The target is a DUF2218 domain-containing protein from Moraxella cuniculi. The binder is a nanobody, a single antibody domain that holds its target mainly through three loops: CDR1, CDR2 and CDR3.

Target sequence: MSQAVITTTDGLRIAKRLTNHWQHKFQISSLGDTGFVVHFPSAEVVLLPSADALQVEIRPVEGGSEPMDLAKLQSVVASHIDRMAGEVFDYQWHDA

Starting nanobody: QVQLVESGGGLVQAGASLRLSCAASGSTSNFDAGDVGWYRQAPGKQRELVAAIDLFFRIINYADSVKGRFTISRDRAKNMVYLQMNSLKPEDTAVYYCNFEDYLSRRGGDSWGQGTQVTVSS

Structure prediction before any mutation:
């Protein structure tokens, strides 16, 4: 599992925009009142907004034809968050 | 930046076939981390996905209305994407657009072509 926390007061809006962007291709699950899970073929991306942060977790899953490159998925997730937010954040990814 | 040019549209009778081509040029280094596809828009309607090939997640998607009749394919060496359209129906009449979404672009990942008209007469 890999995770990052970015500082933003706009986390819920970012998460909603991101899930709306991906819902046409991938399954989206709710997590509590404000969180979301995006179900990619080889990983789940968990979006957990709060008042002053957005926590992002990448949870690999078994399945699919090939393992997804974690570093590339981190980059794809970061670029999409930046796009939805209209600003560039600093991502400090931590393995857990 | 990626530039897209569509070709192959035209006027055909119902039941006919057409092959659309989309040529990509410019900064194409990120095609491995992106989604390439065809969308269409009929007058007064919203633009809709027809078929897409996602090279990052390694999936192909078709709209239900075109499954079994349309086939998307790609020549990576030539940066070409094709839409083979068989058994065309009048409801397929639309402007068809090629799209590339660069998953690694932070400013906005979509590039769109200018579109090509497909008209299917009954």
């Amino acid at each position: 599992m890999s995770q990052a926390v970015i500082t933003t007061t706009d986390g819920l809006r970012i998460a909603k925009r991101l899930t709306n962007h991906w819902q046409h291709k991938f399954q989206i699950s709710s997590l509590g009142d404000t969180g979301f899970v995006v179900h990619f073929p080889s990983a789940e991306v968990v979006l957990l907004p709060s008042a002053d942060a957005l926590q992002v977790e990448i949870r690999p899953v078994e399945g699919g034809s090939e393992p997804m490159d974690l570093a590339k998925l981190q980059s794809v997730v970061a670029s999409h968050i930046d796009r939805m937010a209209g600003e560039v954040f600093d991502y400090q990814w931590h393995d857990a | 930046q990626v530039q897209l040019v569509e070709s192959g549209g035209g006027l055909v009778q119902a039941g006919a076939s057409l092959r659309l081509s989309c040529a990509a040029s410019g900064s194409t280094s990120n095609f491995d981390a992106g989604d390439v596809g065809w969308y269409r828009q009929a007058p007064g309607k919203q633009r809709e996905l027809v078929a897409a090939i996602d090279l990052f997640f390694r999936i192909i998607n078709y709209a239900d209305s075109v499954k079994g009749r349309f086939t998307i394919s790609r020549d990576r060496a030539k940066n070409m994407v094709y839409l083979q359209m068989n058994s065309l129906k009048p409801e397929d009449t639309a402007v068809y657009y090629c799209n590339f979404e660069d998953y690694l672009s932070r400013r906005g990942g979509d590039s769109w072509g200018q579109g090509t008209q497909v008209t299917v007469s009954s």

Residues are numbered sequentially along each chain as shown, not by an antibody scheme. The structures and the effects on binding described here all came from a prediction model; none was measured in a laboratory.

In the starting model, all three loops faced the target. D35 in CDR1 and D54 in CDR2, both negative, formed salt bridges with the target's positive K25. The rest of CDR2 was mostly greasy: F56 lay against target K72, L73 and V76, F57 against target F26, F40, P41, M68 and L73, and I59 against target F26. R58 paired with target E66. In CDR3, E101 formed a salt bridge with target R83, Y103 and L104 covered target V76, and R106 rested on target S79, D82 and V88.

Each candidate below was the parent, meaning the best design so far, plus one or more swaps. Swaps were carried forward only when the prediction improved.

## Candidate 1: R106E

R106 sits in CDR3, where its long, positive side chain lay against target S79, D82 and V88. The swap to glutamate reversed its charge. The modelled interface deteriorated sharply, and the parent stayed as it was. The model gave no reliable placement for the variant, so there were no new contacts to read. A likely reason is repulsion: a negative side chain would have faced the target's negative D82.

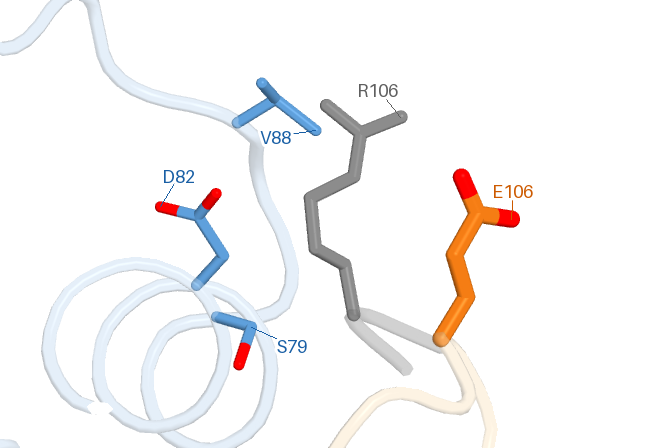
R106E with target S79, D82 and V88; the old side chain is gray, the new one orange and the target's residues blue. Throughout, dashed lines are the polar contacts of just the one model drawn; the text counts only contacts that most of the models share.

## Candidate 2: R107K and D110N

Both swaps were in CDR3. R107 made only marginal contact with target R83, and D110 had no steady contact at all. Lysine kept the positive charge at 107, while asparagine removed a negative one at 110. This candidate was more likely to bind, by the model, and both swaps were carried into the new parent. K107 and N110 touched no more than their predecessors had. Elsewhere, D54 now also lay against target K25, while E101 lost a hydrogen bond to target H80. These contacts don't clearly explain the gain, and the two swaps can't be separated.

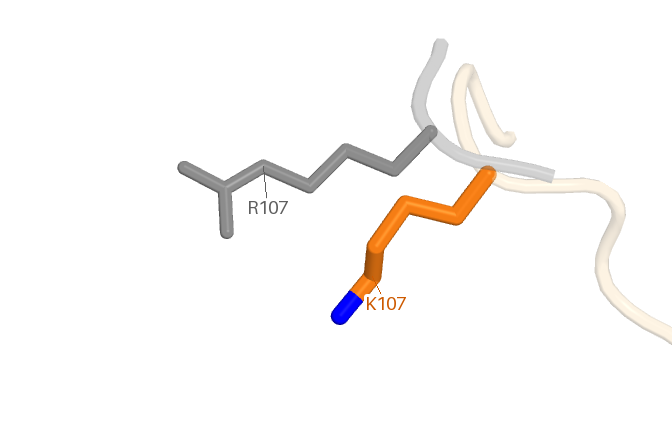
R107K, with no target residue close enough to be drawn.

## Candidate 3: D32G

D32, in CDR1, had no steady contact with the target. Glycine removed its side chain and its negative charge. The predicted effect was neutral, so the parent was kept. G32 touched nothing either, which fits a position that sits away from the interface.

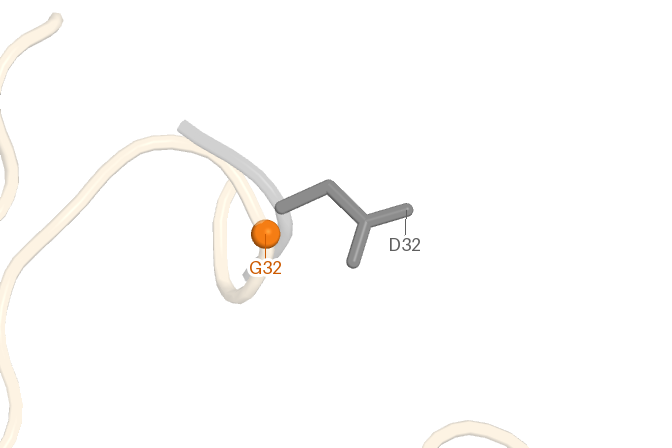
D32G, with no target residue close enough to be drawn.

## Candidate 4: R58G

R58, in CDR2, lay against target E66 and formed a salt bridge with it. Glycine left no side chain to do either. The predicted effect was negative, and the parent was retained. G58 had no steady contact with the target, so the loss of a pairing between opposite charges is the probable cause.

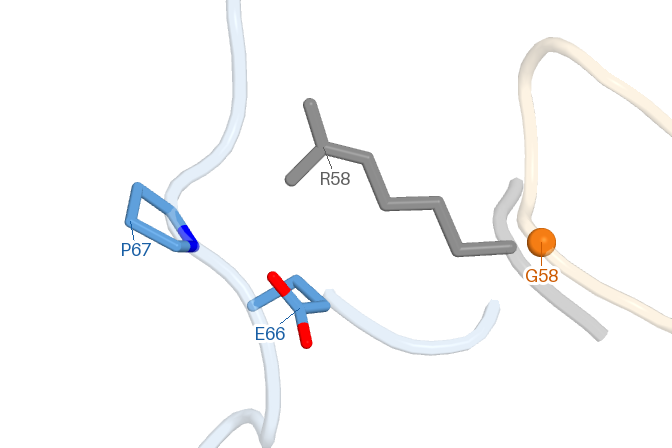
R58G beside target E66 and P67.

## Candidate 5: F56Q and R106T

F56 in CDR2 covered target K72, L73 and V76, while R106 in CDR3 lay against target S79, D82 and V88. The swaps put a polar side chain in place of an aromatic one, and a short, neutral one in place of a long, positive one. By the model, this candidate was much less likely to bind, and the parent stood. No dependable pose emerged. Both changes plausibly hurt, one by removing greasy surface and the other by removing charge, but the pair can't be untangled.

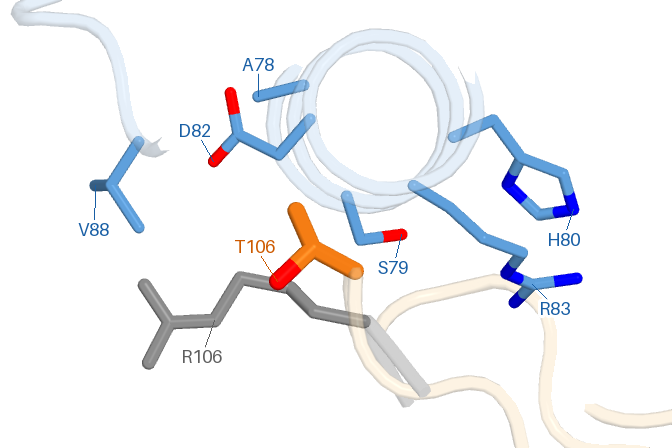
R106T laid onto the earlier design's pose, near target S79, D82, R83 and V88.

## Candidate 6: N61I and Y103F

N61, in CDR2, only grazed target K25. Y103, in CDR3, did far more: it hydrogen-bonded to target K25, lay against target V76 and H80, and its backbone bonded to target S79 and H80. Isoleucine replaced a polar side chain with a greasy one, and phenylalanine kept the ring but dropped the hydroxyl. The modelled interface deteriorated badly, leaving the parent unchanged. The variant could not be placed with confidence. Phenylalanine cannot make tyrosine's side-chain hydrogen bond, which may have contributed, but N61I may have mattered too.

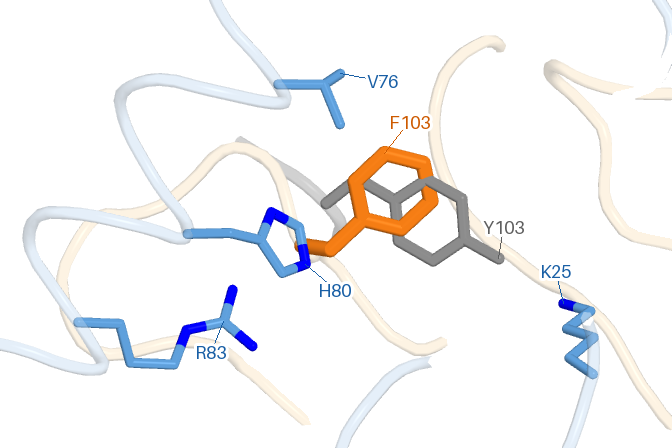
Y103F laid onto the earlier design's pose, near target K25, V76, H80 and R83.

## Candidate 7: S105H and G108D

Both positions are in CDR3. The backbone of S105 hydrogen-bonded to target R83, and G108 brushed the same residue. Histidine added bulk at 105, and aspartate added a negative charge at 108. The candidate was less likely to bind, by the model, and neither swap was kept. H105 preserved the backbone bond, D108 made no steady contact, and the backbone of K107 gained a bond to target R83. D54, meanwhile, no longer packed against target K25. The contacts give no clear reason for the decline.

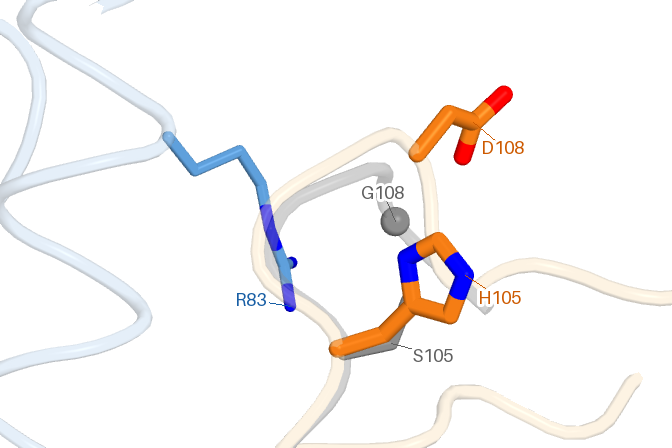
S105H and G108D near target R83.

## Candidate 8: D32G and D35E

D32G returned, this time with a second CDR1 swap. D32 still had no steady contact, whereas D35 formed a salt bridge with target K25. Glutamate carries the same negative charge on a slightly longer side chain. The modelled interface improved, and both swaps joined the parent. E35 kept the salt bridge. Since D32G alone had made no difference in this same parent, D35E probably supplied the gain, perhaps because its extra length suited K25, though the listed contacts did not change.

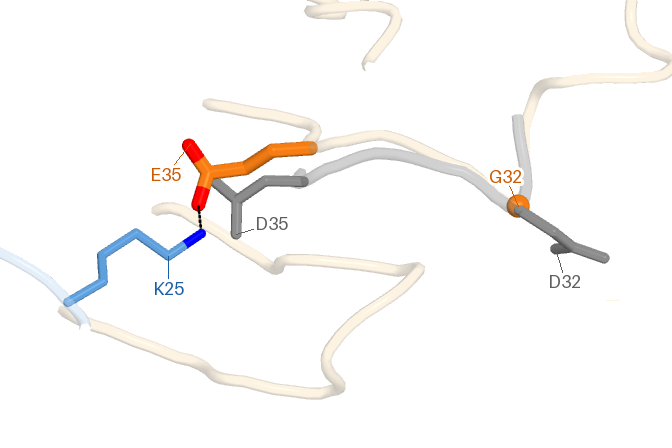
D35E and D32G, with target K25.

## Candidate 9: D54Y and D102Y

D54, in CDR2, packed against target K25 and formed a salt bridge with it. D102, in CDR3, made a backbone hydrogen bond to target R83. Both swaps exchanged a small, negative side chain for a large, aromatic one. The predicted effect was strongly negative, and the parent held. No trustworthy pose was found. Losing negative charge near two positive target residues is a reasonable explanation, but the share owed to each swap is unknown.

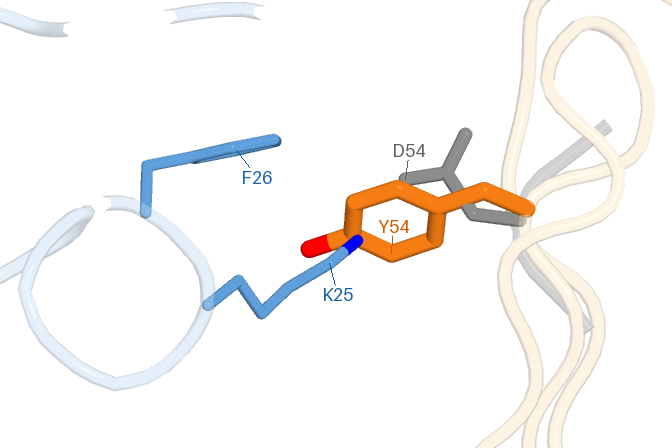
D54Y laid onto the earlier design's pose, near target K25 and F26.

## Candidate 10: Y103F and R106I

In this parent, Y103 hydrogen-bonded to target K25, packed on target V76 and H80, and made a backbone bond to target S79. R106 lay against target S79, D82 and V88, and now also formed a salt bridge with D82. Both swaps favored greasy side chains over polar or charged ones. The candidate was less likely to bind, by the model, so the parent remained. F103 kept its packing and backbone bond but lost the bond to K25. I106 touched only D82, without the salt bridge. The lost polar contacts probably mattered, in unknown proportion.

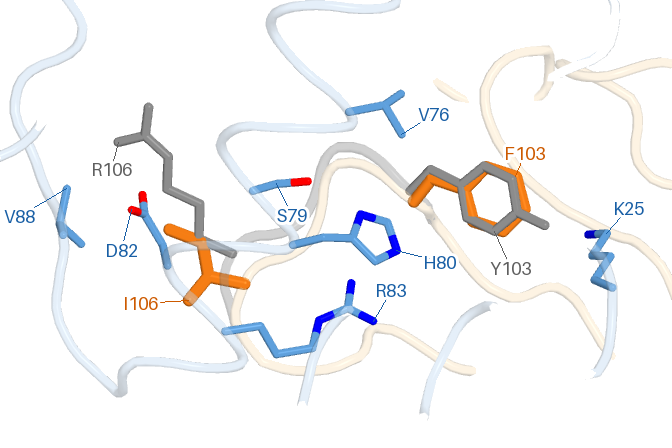
Y103F and R106I among target K25, V76, S79, H80, D82, R83 and V88.

## Candidate 11: Y103N and K107L

Y103 had the same contacts as before, and K107 only skimmed target R83. Asparagine removed the aromatic ring at 103, and leucine removed the charge at 107. The modelled interface deteriorated by a wide margin, and the parent was not replaced. N103 kept its backbone bond to target S79 and its packing on H80, but lost V76 and the bond to K25. L107 grazed target V88. Farther away, E35 and L49 gained contacts with target H24, while F56 and F57 both lost target L73 and L104 lost target S75. Losing the ring likely weakened the greasy contact, though K107L came with it.

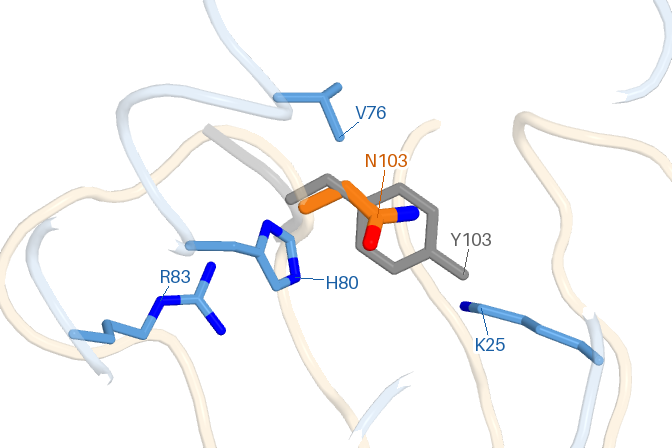
Y103N near target K25, V76, H80 and R83.

## Candidate 12: I59G and L104N

I59, in CDR2, packed on target F26. L104, in CDR3, packed on target S75 and V76. Glycine removed one greasy side chain, and asparagine made the other polar. By the model, binding became far less likely, and the parent carried on. The prediction offered no firm pose. Less greasy surface at both positions is the simplest explanation, though either swap might have dominated.

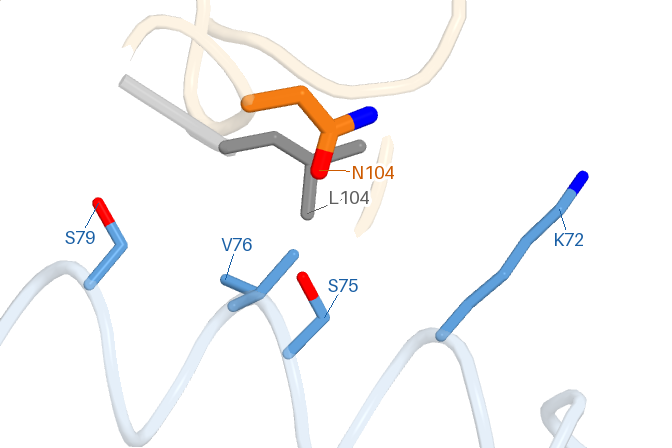
L104N near target K72, S75, V76 and S79.

## Candidate 13: F56S and R58K

F56 now covered target M68 as well as K72, L73 and V76, and R58 still paired with target E66. Serine was small and polar, while lysine kept the positive charge at 58. The predicted effect was heavily negative, and the parent survived intact. The variant's position could not be resolved. Losing the aromatic ring at 56 is the likelier cause, since R58K preserved the charge, but the pair leaves this unproven.

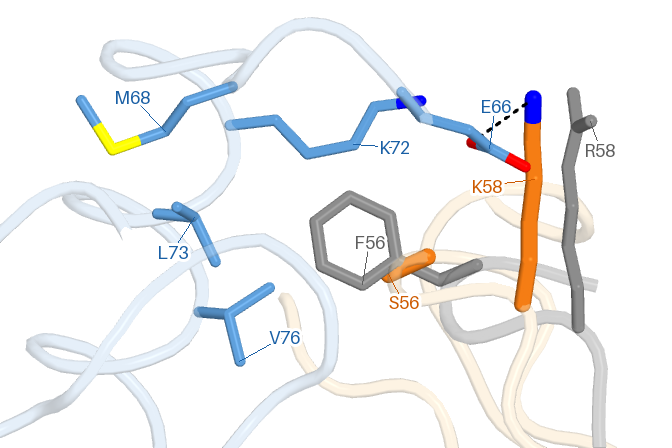
F56S and R58K near target E66, M68, K72, L73 and V76.

## Candidate 14: I59L and L104F

I59 still packed on target F26, and L104 on target S75 and V76. Both swaps stayed greasy: leucine is the same size as isoleucine but differently shaped, and phenylalanine is larger than leucine. The modelled interface deteriorated, and neither swap was adopted. L59 even added target P41 to its contacts, and F104 kept both of its own. The contacts therefore don't account for the result.

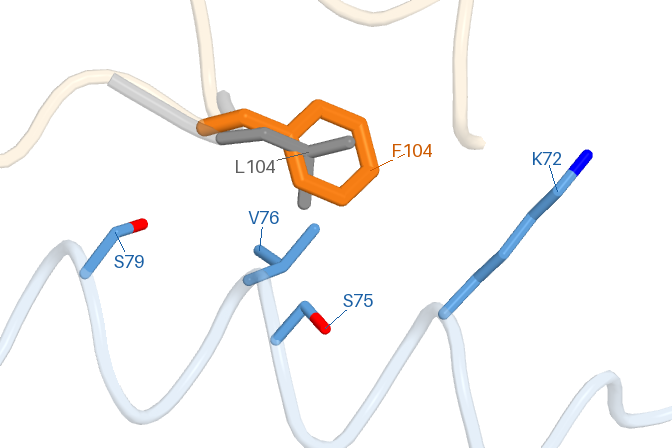
L104F near target K72, S75, V76 and S79.

## Candidate 15: L104Y and G108W

L104 packed on target S75 and V76, and G108 barely reached target R83. Tyrosine and tryptophan both brought in large aromatic rings. The model saw no real difference in the likelihood of binding, and the parent was kept. Y104 held the same two contacts, while W108 newly covered target H21, R83 and M84. More contact did not mean a better prediction here, and opposing effects from the two swaps can't be excluded.

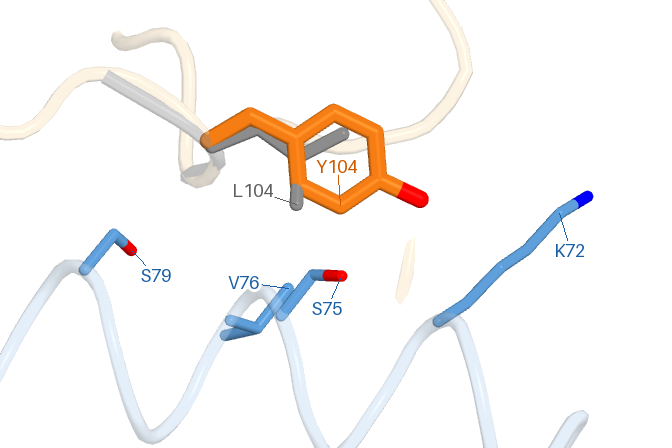
L104Y near target K72, S75, V76 and S79.

## Candidate 16: F56Y and R106E

F56 packed on target M68, K72, L73 and V76. R106 lay against target S79, D82 and V88 and formed a salt bridge with D82. Tyrosine added a hydroxyl to the ring at 56, and glutamate reversed the charge at 106. This candidate was much less likely to bind, by the model, and the parent went on unchanged. Once again, no pose could be relied on. R106E had been just as damaging alone in an earlier parent, so it may suffice as the cause; F56Y remains unjudged.

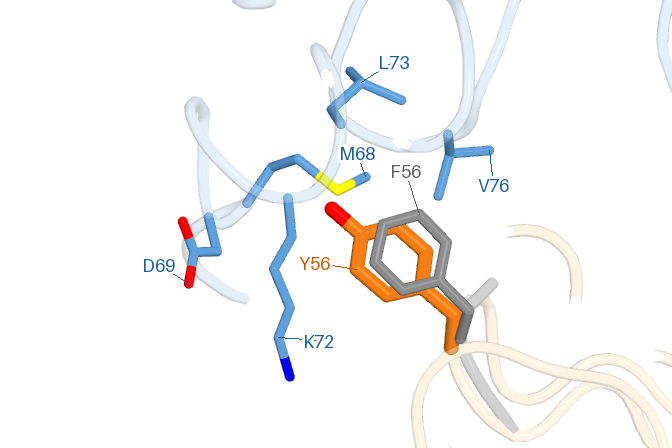
F56Y laid onto the earlier design's pose, near target M68, D69, K72, L73 and V76.

## Candidate 17: A33V

A33, in CDR1, had no steady contact with the target. Valine is also greasy, but larger. The predicted effect was positive, and A33V entered the parent. V33 now packed on target K72, so the likely benefit was a little extra contact from the added bulk.

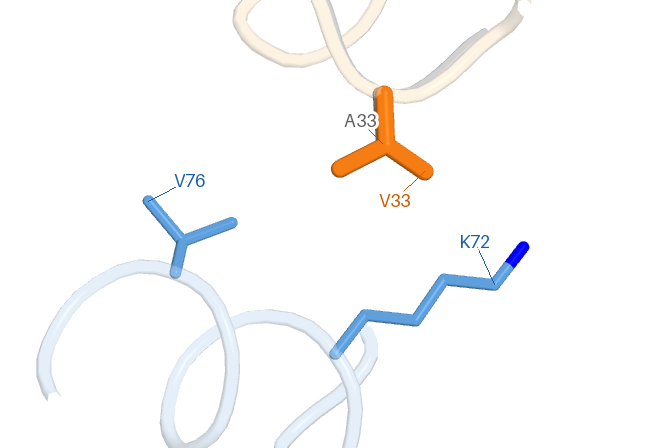
A33V near target K72 and V76.

## Candidate 18: D102S

The backbone of D102, in CDR3, hydrogen-bonded to target R83. Serine was smaller and carried no charge. The modelled interface deteriorated, and the parent kept its aspartate. S102 lost the backbone bond and only just met R83. The missing bond probably contributed, as might the loss of negative charge near a positive residue.

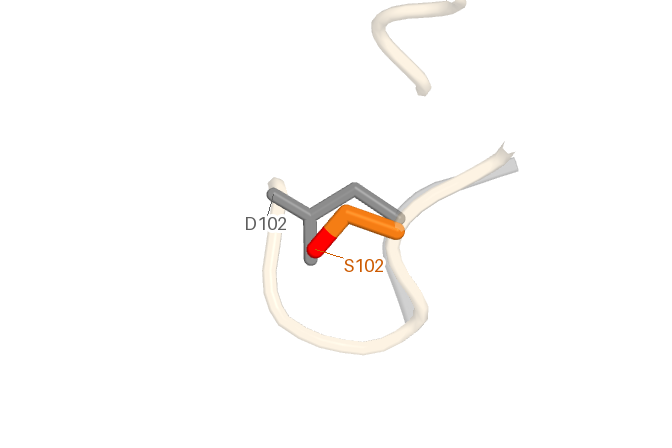
D102S, with no target residue close enough to be drawn.

## Candidate 19: K107V

K107, in CDR3, made slight contact with target R83. Valine was shorter, greasy and uncharged. The predicted effect was negligible, and the parent was left alone. V107 made the same slight contact, suggesting that a positive charge was not needed here.

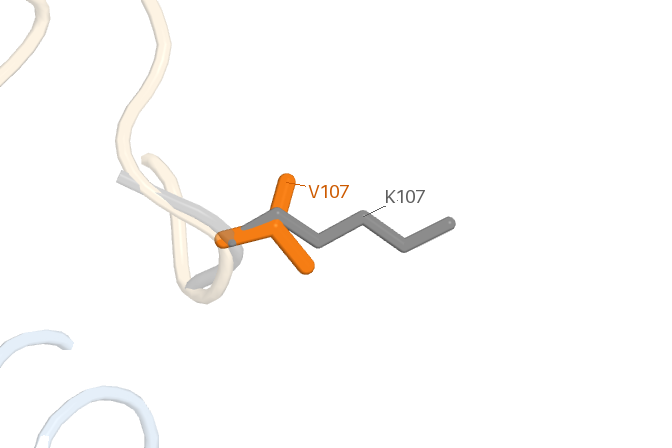
K107V, with no target residue close enough to be drawn.

## The best design

The overall best was the parent that took in A33V. It carried five changes from the start: D32G, A33V, D35E, R107K and D110N. Its modelled interface was far better than the starting design's, and the model placed it with confidence.

Final nanobody: QVQLVESGGGLVQAGASLRLSCAASGSTSNFGVGEVGWYRQAPGKQRELVAAIDLFFRIINYADSVKGRFTISRDRAKNMVYLQMNSLKPEDTAVYYCNFEDYLSRKGGNSWGQGTQVTVSS

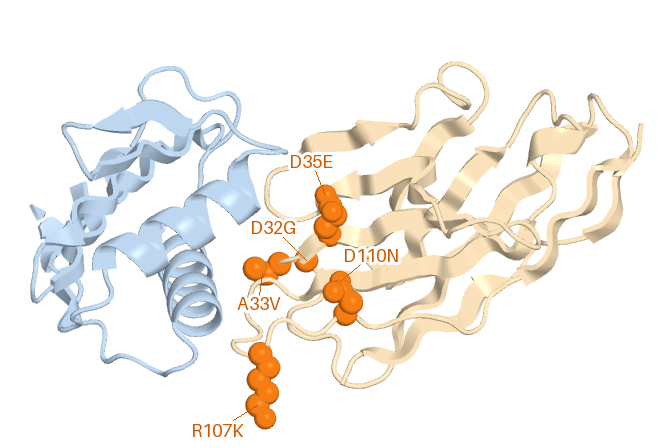
The whole final complex, with the target pale blue, the binder pale orange and the side chains that differ from the start shown as orange spheres.

## What this target wants from a binder

The predictions favor negative side chains around the target's K25. E35 and D54 both bridge to it; glutamate at 35 probably beats aspartate, while D54 was tested only alongside D102Y.

Across the target's greasy surface, from F26, F40 and P41 to M68, L73 and V76, they favor greasy side chains at F56, F57, I59 and L104. Every swap at F56 fared badly, though always with a partner; F57 was never tested. Position 104 may accept tyrosine, but asparagine is a poor bet. At 33, valine beat alanine by reaching K72.

Y103 is best left as tyrosine, since it combines a ring with a hydrogen bond to K25, although each swap there had a partner. R106 should stay positive beside the target's D82: glutamate alone was severely damaging, and threonine and isoleucine fared poorly in pairs. Near the target's R83, D102 is worth keeping, as is the untested E101, which forms a salt bridge with it. R58 mattered when replaced by glycine, although its pairing with E66 is not among the final model's main contacts.

Positions 32 and 107 tolerate change and offer room for other needs. The things to avoid are reversed charge beside D82, lost negative charge near K25 and R83, and polar side chains on the greasy patch. Added bulk is no guarantee of a better prediction, even when it brings new contacts.